Student: The target is the HTH CENPB-type domain of human Tigger transposable element-derived protein 6: QRKRMRSALYDDIDKAVFAWFQEIHAKNILVTGSVIRKKALNLANMLGYDNFQASVGWLNRFRDRHGIALKA

The starting nanobody, numbered sequentially along its chain, is: EVQLVESGGGLVQPGGSLTLSCAASGSTSGIFLTAWYRQAPGKKRELVAGITKDGSSNYMDSVKGRFTISRDNAKNSVYLQMNSLRAEDTAVYYCAALVIDLGMYLYWGQGTLVTVSS

In silico complex, binder last:
């Protein structure tokens, strides 16, 4: 497995999941972190990205990259 | 709902070039990612190249420097320029489009055959 290729493919997943997140938020649909992780993993499987794991660490960085705040 | 039509496949000698086209129709505004996959006989379908809505592209290692993916938004079309073709590039090439709305949906074209042979 090549790190450069894997990084670009994970960027695709990140951007796609954020696009989906924006659509659901525009409709006032609330989702948990576990739902976001599940969506990302399902997308990776659909696209054939075998090594993506949708970890809690990935979720935290996903939220940081996109400015997604957790509100109390 | 999206329909994808591939074209441009054919028989070519090693070292030759081909351009594949993927024309999208239907509800194309939701397309987030368009990608080319290929499947050789007896092999697993594999990702070749992809291009996102924002224009970012990616490639499998074995085709980097030889293949170029591009998009023409006015024609709702994505292209794969294949240069320096090798026998191992022989496969059926499929266009796929990821559409994002409240869900995520992957649409596939019918495939176009590329044969690289002396």
């Amino acid at each position: 497995q090549r790190k450069r290729m894997r990084s670009a493919l994970y960027d695709d997943i990140d951007k796609a999941v954020f696009a989906w997140f924006q659509e659901i938020h525009a409709k006032n649909i609330l989702v948990t972190g576990s739902v976001i992780r599940k969506k990302a993993l399902n997308l990776a499987n659909m696209l054939g990205y075998d090594n993506f794991q949708a970890s809690v660490g990935w979720l935290n960085r996903f939220r940081d990259r996109h400015g997604i705040a957790l509100k109390a | 709902e999206v329909q994808l039509v591939e074209s441009g496949g054919g028989l070519v000698q090693p070292g030759g070039s081909l351009t594949l086209s993927c024309a999208a129709s239907g509800s194309t505004s939701g397309i987030f990612l368009t990608a080319w996959y290929r499947q050789a006989p007896g092999k697993k379908r594999e990702l070749v190249a992809g291009i996102t809505k924002d224009g970012s592209s990616n490639y499998m290692d074995s085709v980097k420097g030889r293949f170029t993916i591009s998009r023409d938004n006015a024609k709702n079309s994505v292209y794969l320029q294949m240069n320096s073709l090798r026998a191992e590039d022989t496969a059926v090439y499929y266009c796929a489009a990821l559409v994002i709305d409240l869900g995520m949906y992957l649409y596939w074209g019918q495939g176009t055959l590329v044969t690289v042979s002396s």

All structures and outcomes here are predictions, and none comes from measurement.

The first mutant has F32D and L33F. Binder Phe32 rests on target Lys15, Ala16 and Ala19, and binder Leu33 on target Leu47. What happens?

Tutor: It ranks far worse than the start, which remains the template, the design that receives further changes. Phe33 adds target Asp12, but Asp32 keeps only target Ala16, hydrogen-bonding to its backbone. A small charged group probably covers this helix poorly.

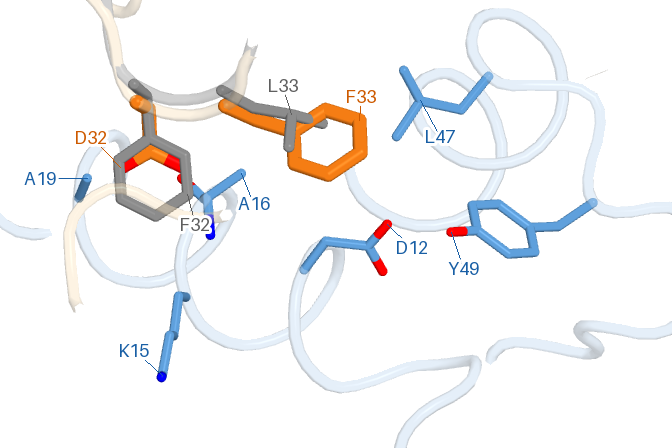
F32D and L33F near target Asp12, Ala16 and Leu47, with old side chains gray, new ones orange and target residues blue. The close-ups each come from a single predicted structure, whose polar contacts are dashed; the discussion ignores those that don't recur across predictions.

Student: What about N58Y with G103V? Binder Asn58 hydrogen-bonds to target Asp12, and Gly103 grazes target Trp20.

Tutor: Computed binding goes down. Tyr58 lies against target Ala8 and Leu9 instead, and Val103 finds no lasting partner. Binder Leu102 loses its backbone hydrogen bond to target Trp20, perhaps because the neighboring valine reshapes the CDR3 loop.

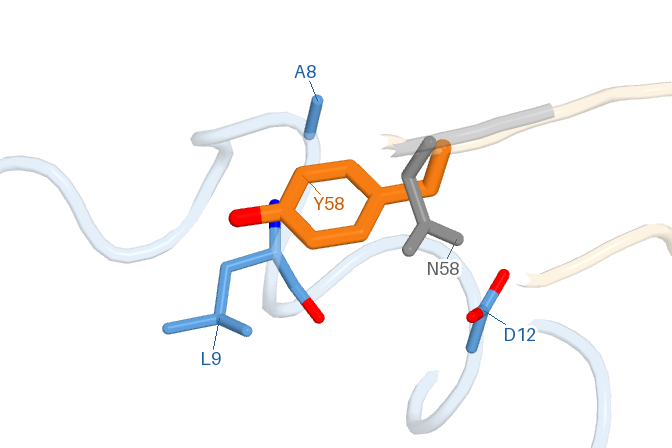
N58Y beside target Ala8, Leu9 and Asp12.

Student: And F32Y, L102Y and G103Y? Phe32 covers the target's Ala16 patch, Leu102 meets target Trp20, Ile24 and Lys27, and Gly103 skims that tryptophan.

Tutor: The calculation strongly disfavors this mutant and cannot place it reliably. Three larger side chains might crowd the interface, but there are no contacts to confirm that.

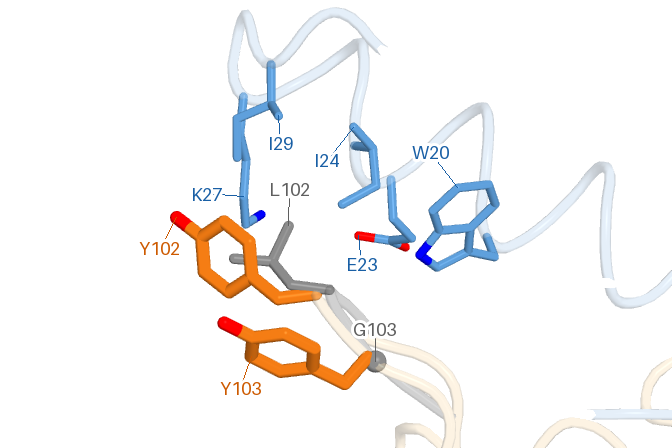
L102Y and G103Y near target Trp20, Ile24 and Lys27.

Student: Next are N58V, I100T and G103V. Asn58 bonds to target Asp12, Ile100 sits on target Ala16, Ala19 and Trp20, and Gly103 hardly makes contact.

Tutor: This comes out far behind in the prediction, with no dependable binding arrangement. Valine's side chain cannot hydrogen-bond, and threonine brings a hydroxyl to a nonpolar patch, so either may contribute.

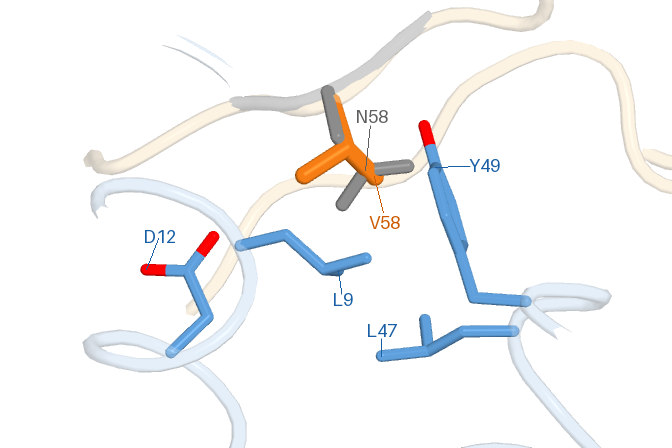
N58V near target Leu9, Asp12 and Tyr49, with the old binder laid onto the new pose.

Student: How do F32E and I100W fare? Both old residues touch target Ala16 and Ala19.

Tutor: Predicted affinity is much lower, and the binder's placement is uncertain. A charge and a bulky ring plausibly both fit badly against these alanines.

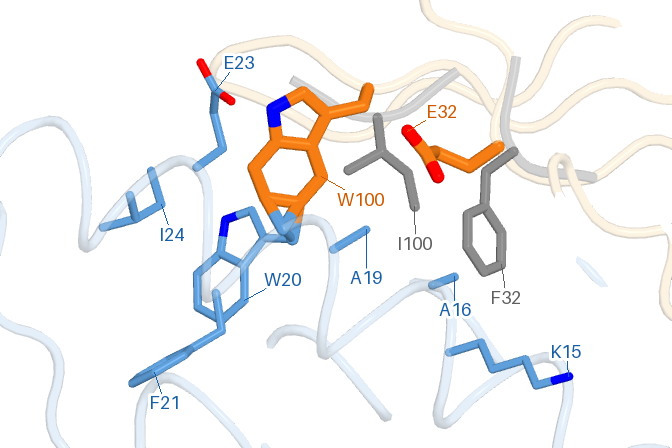
I100W and F32E near target Ala16, Ala19 and Trp20.

Student: What of L33R and M104F? Leu33 touches target Leu47, while Met104 lies among target Val17, Trp20, Lys39 and Leu43.

Tutor: The pair ranks better and becomes the template. Arg33 forms a salt bridge with target Asp12. Phe104 keeps methionine's partners and adds target Ala16 and Met46, suggesting that the ring fills this largely hydrophobic site more fully. Either change could account for the gain.

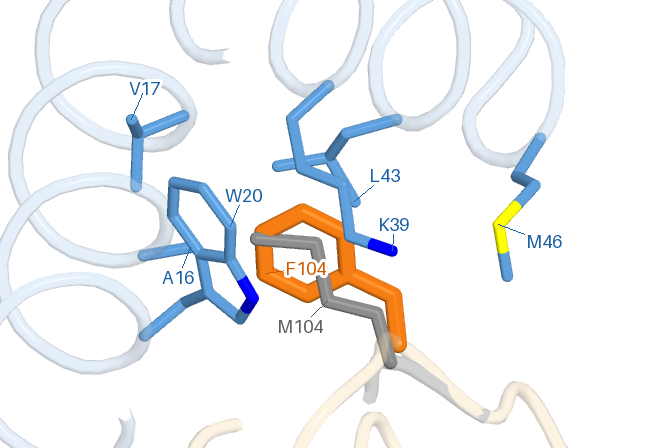
M104F among target Ala16, Val17, Trp20, Lys39, Leu43 and Met46.

Student: And D101I with L102K? Asp101 brushes target Trp20 and Glu23. Leu102 contacts target Lys27 and bonds through its backbone to target Trp20.

Tutor: Computed binding drops sharply. Both new residues make only glancing contact, and the backbone bond disappears, as does binder Asp54's salt bridge to target Lys15. Repulsion between Lys102 and target Lys27 may unsettle the loop.

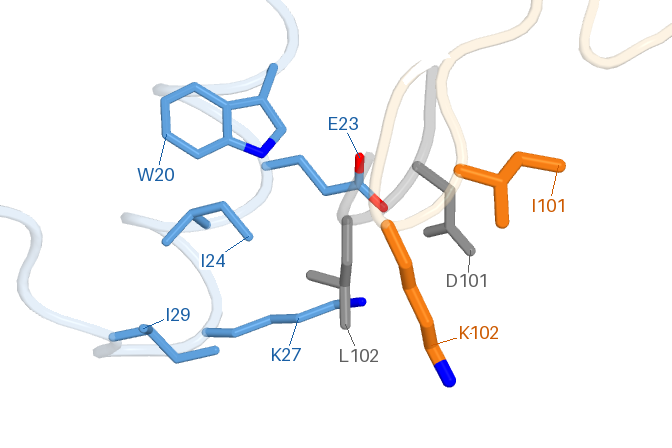
L102K and D101I near target Trp20, Glu23 and Lys27.

Student: Consider R33K and I100M. Arg33 pairs with target Asp12, and Ile100 covers target Ala16, Ala19 and Trp20.

Tutor: That mutant ranks far worse. Lys33 keeps the salt bridge, while Met100 trades target Ala16 for Glu23 and binder Phe32 loses target Ala19. The longer methionine may disturb their shared patch, though its effect is not isolated.

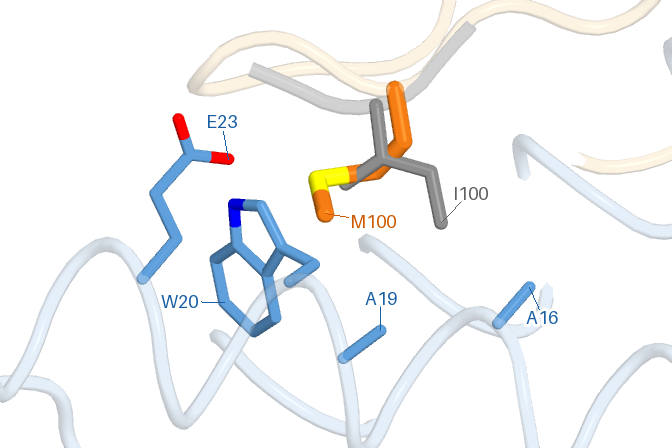
I100M against target Ala16, Ala19, Trp20 and Glu23.

Student: What about Y59L and L98M? Tyr59 scarcely reaches target Met5, and Leu98 leans on target Leu43.

Tutor: They are heavily disfavored by the calculation. Leu59 has no stable partner, and Met98 still meets target Leu43. Contacts elsewhere are both gained and lost, leaving so large a drop unexplained.

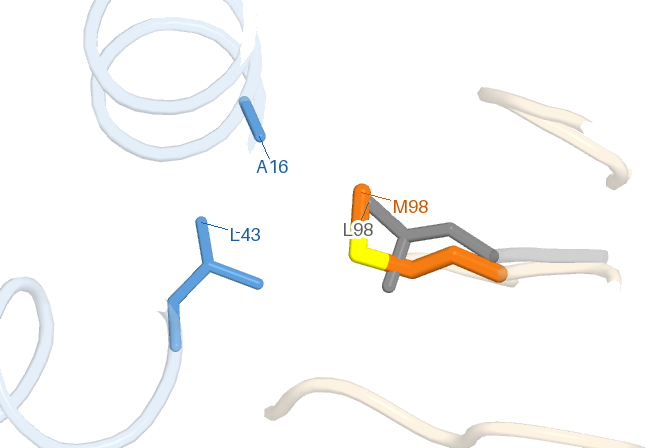
L98M near target Ala16 and Leu43.

Student: Then N58R, F104M and L106H? Asn58 bonds to target Asp12, Phe104 fills the site beside target Trp20, and Leu106 touches target Met46 and Leu47.

Tutor: Predicted affinity is far lower, although Arg58 gains hydrogen bonds and a salt bridge to target Asp12. Met104 gives up target Ala16, Val17 and Met46, and His106 puts a polar ring against leucine's nonpolar partners. Poorer hydrophobic packing probably outweighs the added bonds.

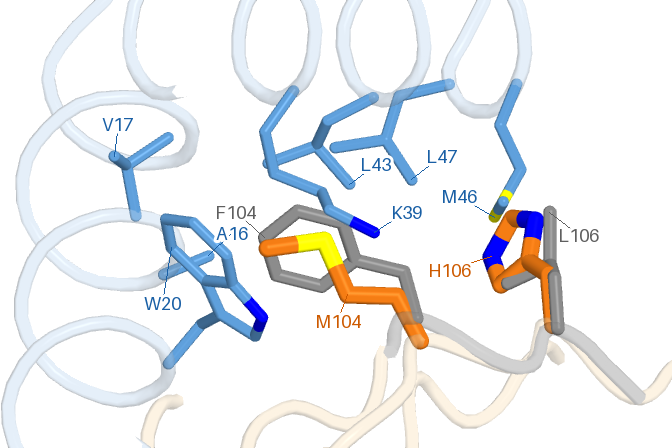
F104M and L106H near target Trp20, Leu43, Met46 and Leu47.

Student: How about F32W, R33H and L102E? The old residues meet, respectively, the target's Ala16 patch, its Asp12, and its Trp20 and Lys27.

Tutor: The mutant falls well behind in the prediction. Trp32 keeps the same partners, His33 only hydrogen-bonds to target Asp12, and Glu102 pairs with target Lys27. Binder Asp54 and Ser56 lose their bonds to target Lys15, possibly displaced by the larger ring.

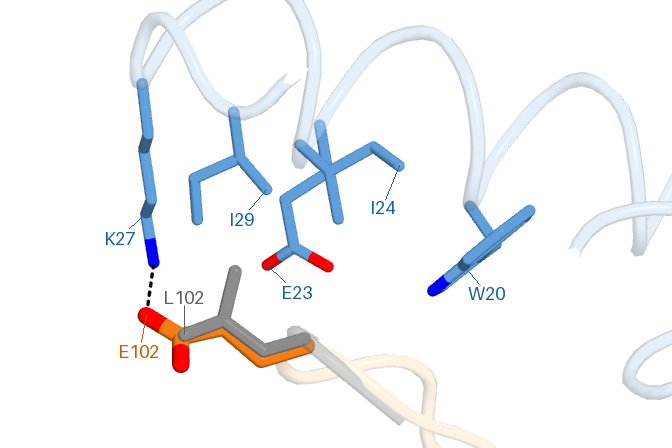
L102E near target Trp20, Glu23 and Lys27.

Student: What do T52I, D101G and G103E do? Thr52 has no steady partner, Asp101 brushes target Trp20 and Glu23, and Gly103 skims target Trp20 and Lys39.

Tutor: Computed binding goes up, and all three enter the template. Ile52 packs against target Asp12, Glu103 forms a salt bridge with target Lys39, and Gly101 stays peripheral. Engaging two nearly idle positions likely helps, though their shares are unknown.

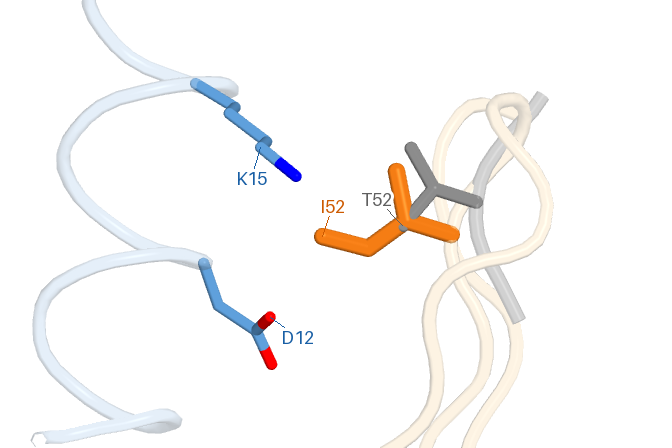
T52I beside target Asp12 and Lys15.

Student: And T28V with I100V? Thr28 makes no lasting contact, while Ile100 sits on target Ala16, Ala19 and Trp20.

Tutor: This comes out slightly ahead in the prediction and is the new template. Val28 remains unengaged, Val100 keeps target Ala19 and Trp20, and binder Leu102 gains target Glu23. Two hydrogen bonds vanish elsewhere, so the contacts offer no clear reason for the small gain.

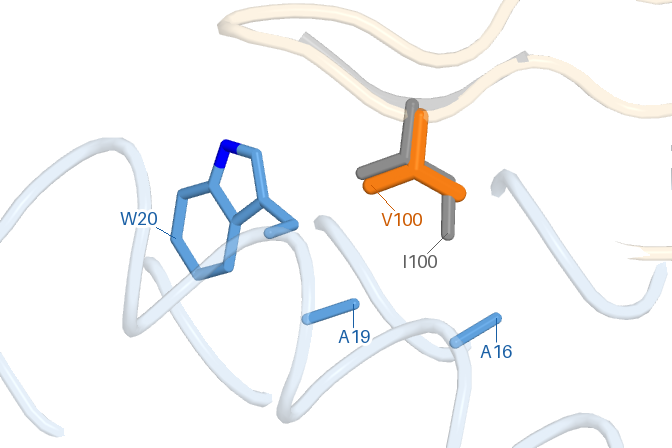
I100V against target Ala16, Ala19 and Trp20.

Student: Next come V100I, L102F and L106F. Val100 touches target Ala19 and Trp20, Leu102 target Trp20, Glu23 and Ile24, and Leu106 target Met46 and Leu47.

Tutor: Together they rank much worse. Ile100 regains target Ala16, and Phe102 reaches target Ile29. Phe106 extends to target Leu43, which binder Leu98 loses, so the ring may be crowding out its neighbor.

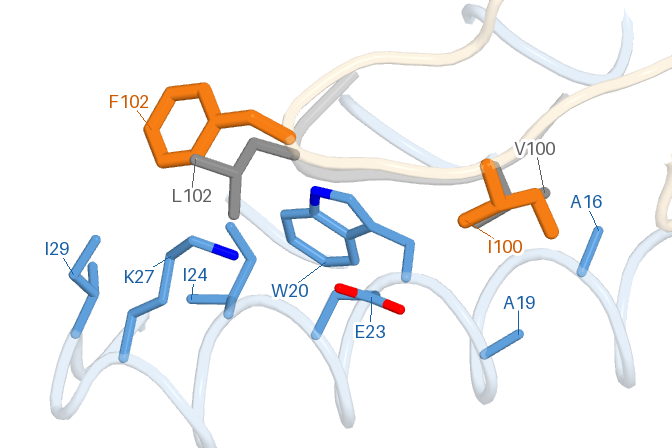
L102F and V100I near target Ala16, Trp20, Ile24 and Ile29.

Student: What about I52T and L102P? Ile52 now lies on target Asp12 and Lys15, and Leu102's side chain on target Glu23 and Ile24.

Tutor: Predicted affinity is lower. Thr52 only grazes target Lys15, while Pro102 makes backbone hydrogen bonds to target Trp20 and Lys39 without leucine's packing. Reduced packing is a plausible cause.

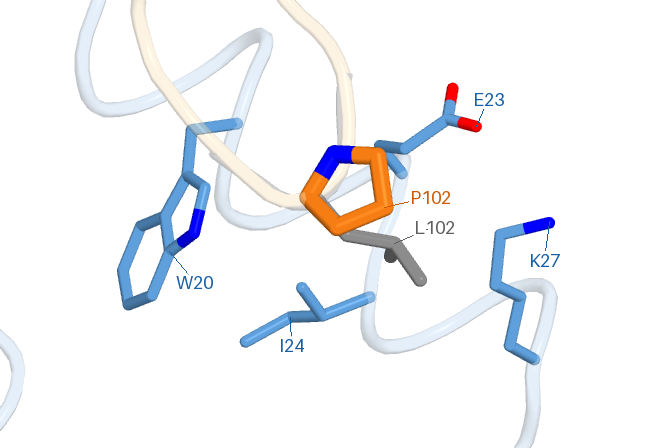
L102P near target Trp20, Glu23 and Ile24.

Student: And R33M with L102F? Arg33 pairs with target Asp12 and touches target Leu47. Leu102 meets target Trp20, Glu23 and Ile24.

Tutor: The ranking is about level, so the template stays. Met33 touches both of arginine's partners without a salt bridge, and Phe102 keeps the backbone bond while trading target Glu23 for Ile29. The charge at 33 may be dispensable, unless the changes offset each other.

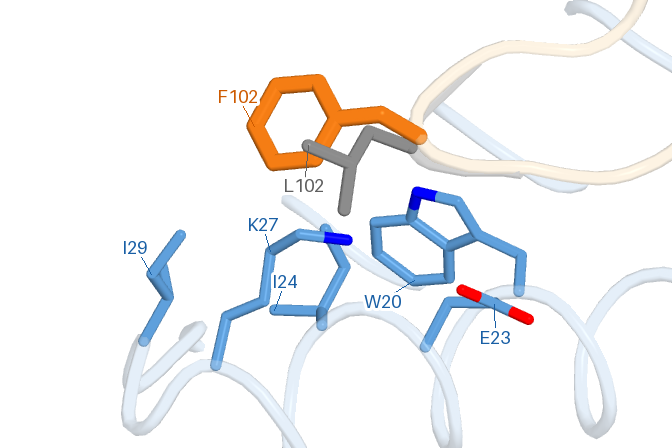
L102F near target Trp20, Ile24 and Ile29.

Student: How do I52R, V100F and L106Y fare? Ile52 contacts target Asp12 and Lys15, Val100 target Ala19 and Trp20, and Leu106 target Met46 and Leu47.

Tutor: They are strongly disfavored by the calculation, which yields no trustworthy complex. All three enlarge residues already against the target, so crowding is a reasonable guess.

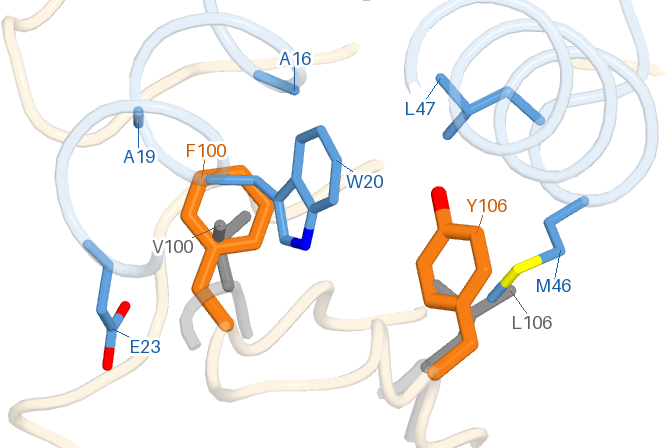
V100F and L106Y near target Ala19, Trp20, Met46 and Leu47.

Student: What of V99I and L102P? Val99 has no stable contact, and Leu102 meets target Trp20, Glu23 and Ile24.

Tutor: Computed binding is essentially unchanged, and the template is kept. Ile99 stays unengaged, while Pro102 retains the backbone bond to target Trp20 and touches target Lys27. Proline seems tolerable here, which hints that I52T drove the earlier loss.

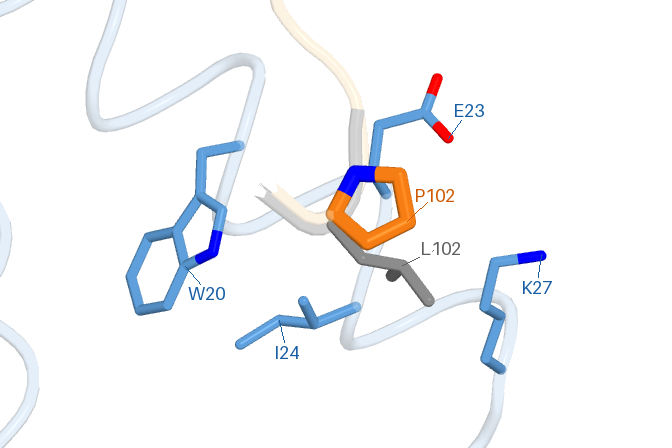
L102P beside target Trp20 and Lys27.

Student: And R33K, L102P and E103D? Arg33 and Glu103 pair with target Asp12 and Lys39 respectively, and Leu102 lies along target Trp20, Glu23 and Ile24.

Tutor: This ranks about even with the template and does not replace it. Both salt bridges and the backbone bond to target Trp20 survive, which probably explains the tolerance.

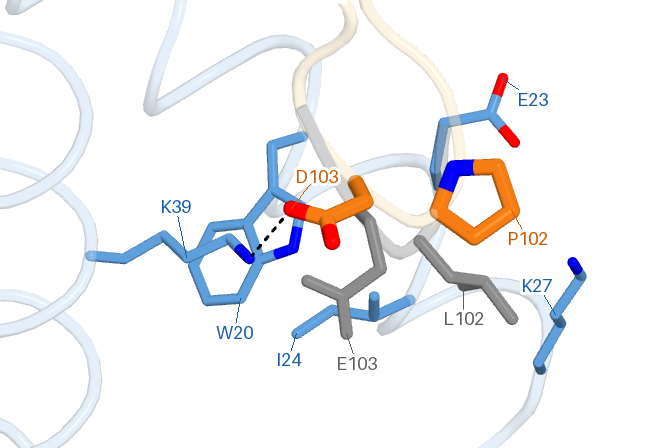
L102P and E103D near target Trp20 and Lys39.

Student: Which design is best overall?

Tutor: The one carrying T28V, L33R, T52I, I100V, D101G, G103E and M104F, which ranks far better than the start and has a confidently predicted interface: EVQLVESGGGLVQPGGSLTLSCAASGSVSGIFRTAWYRQAPGKKRELVAGIIKDGSSNYMDSVKGRFTISRDNAKNSVYLQMNSLRAEDTAVYYCAALVVGLEFYLYWGQGTLVTVSS

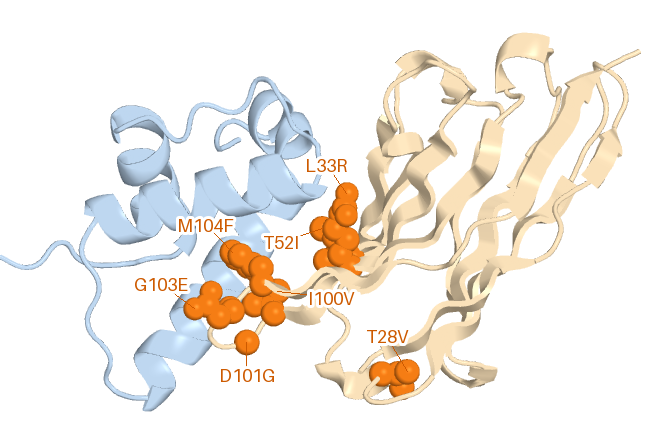
The whole final complex, with the target pale blue, the binder pale orange and side chains that differ from the start as orange spheres.

Student: What does this target want from a binder?

Tutor: The predictions favor closely fitted hydrophobic side chains against its helices, although every mutant combines changes, so single preferences are inferred. Binder Phe32 and a valine or isoleucine at 100 cover the area around target Ala19. Binder Phe104 fills the site between target Trp20 and Leu43, and binder Leu98 and Leu106 cover target Leu43, Met46 and Leu47.

Around that core, they favor acidic binder residues at 54 and 103, facing target Lys15 and Lys39. Target Asp12 is met by binder Ile52 and a long side chain at 33, where arginine serves and lysine or methionine appears tolerable. Binder position 102 seems to accept leucine, phenylalanine or proline, with its backbone bond to target Trp20 intact. In the framework, binder Tyr37, Lys44 and Leu47 meet target Leu47, Asp50 and Tyr49 respectively.

The combinations to avoid, as predicted, put charge at binder 32 or 102, enlarge 32, 100 or 106, or make 100 or 106 polar. Extra salt bridges do not rescue the mutants that lose core packing.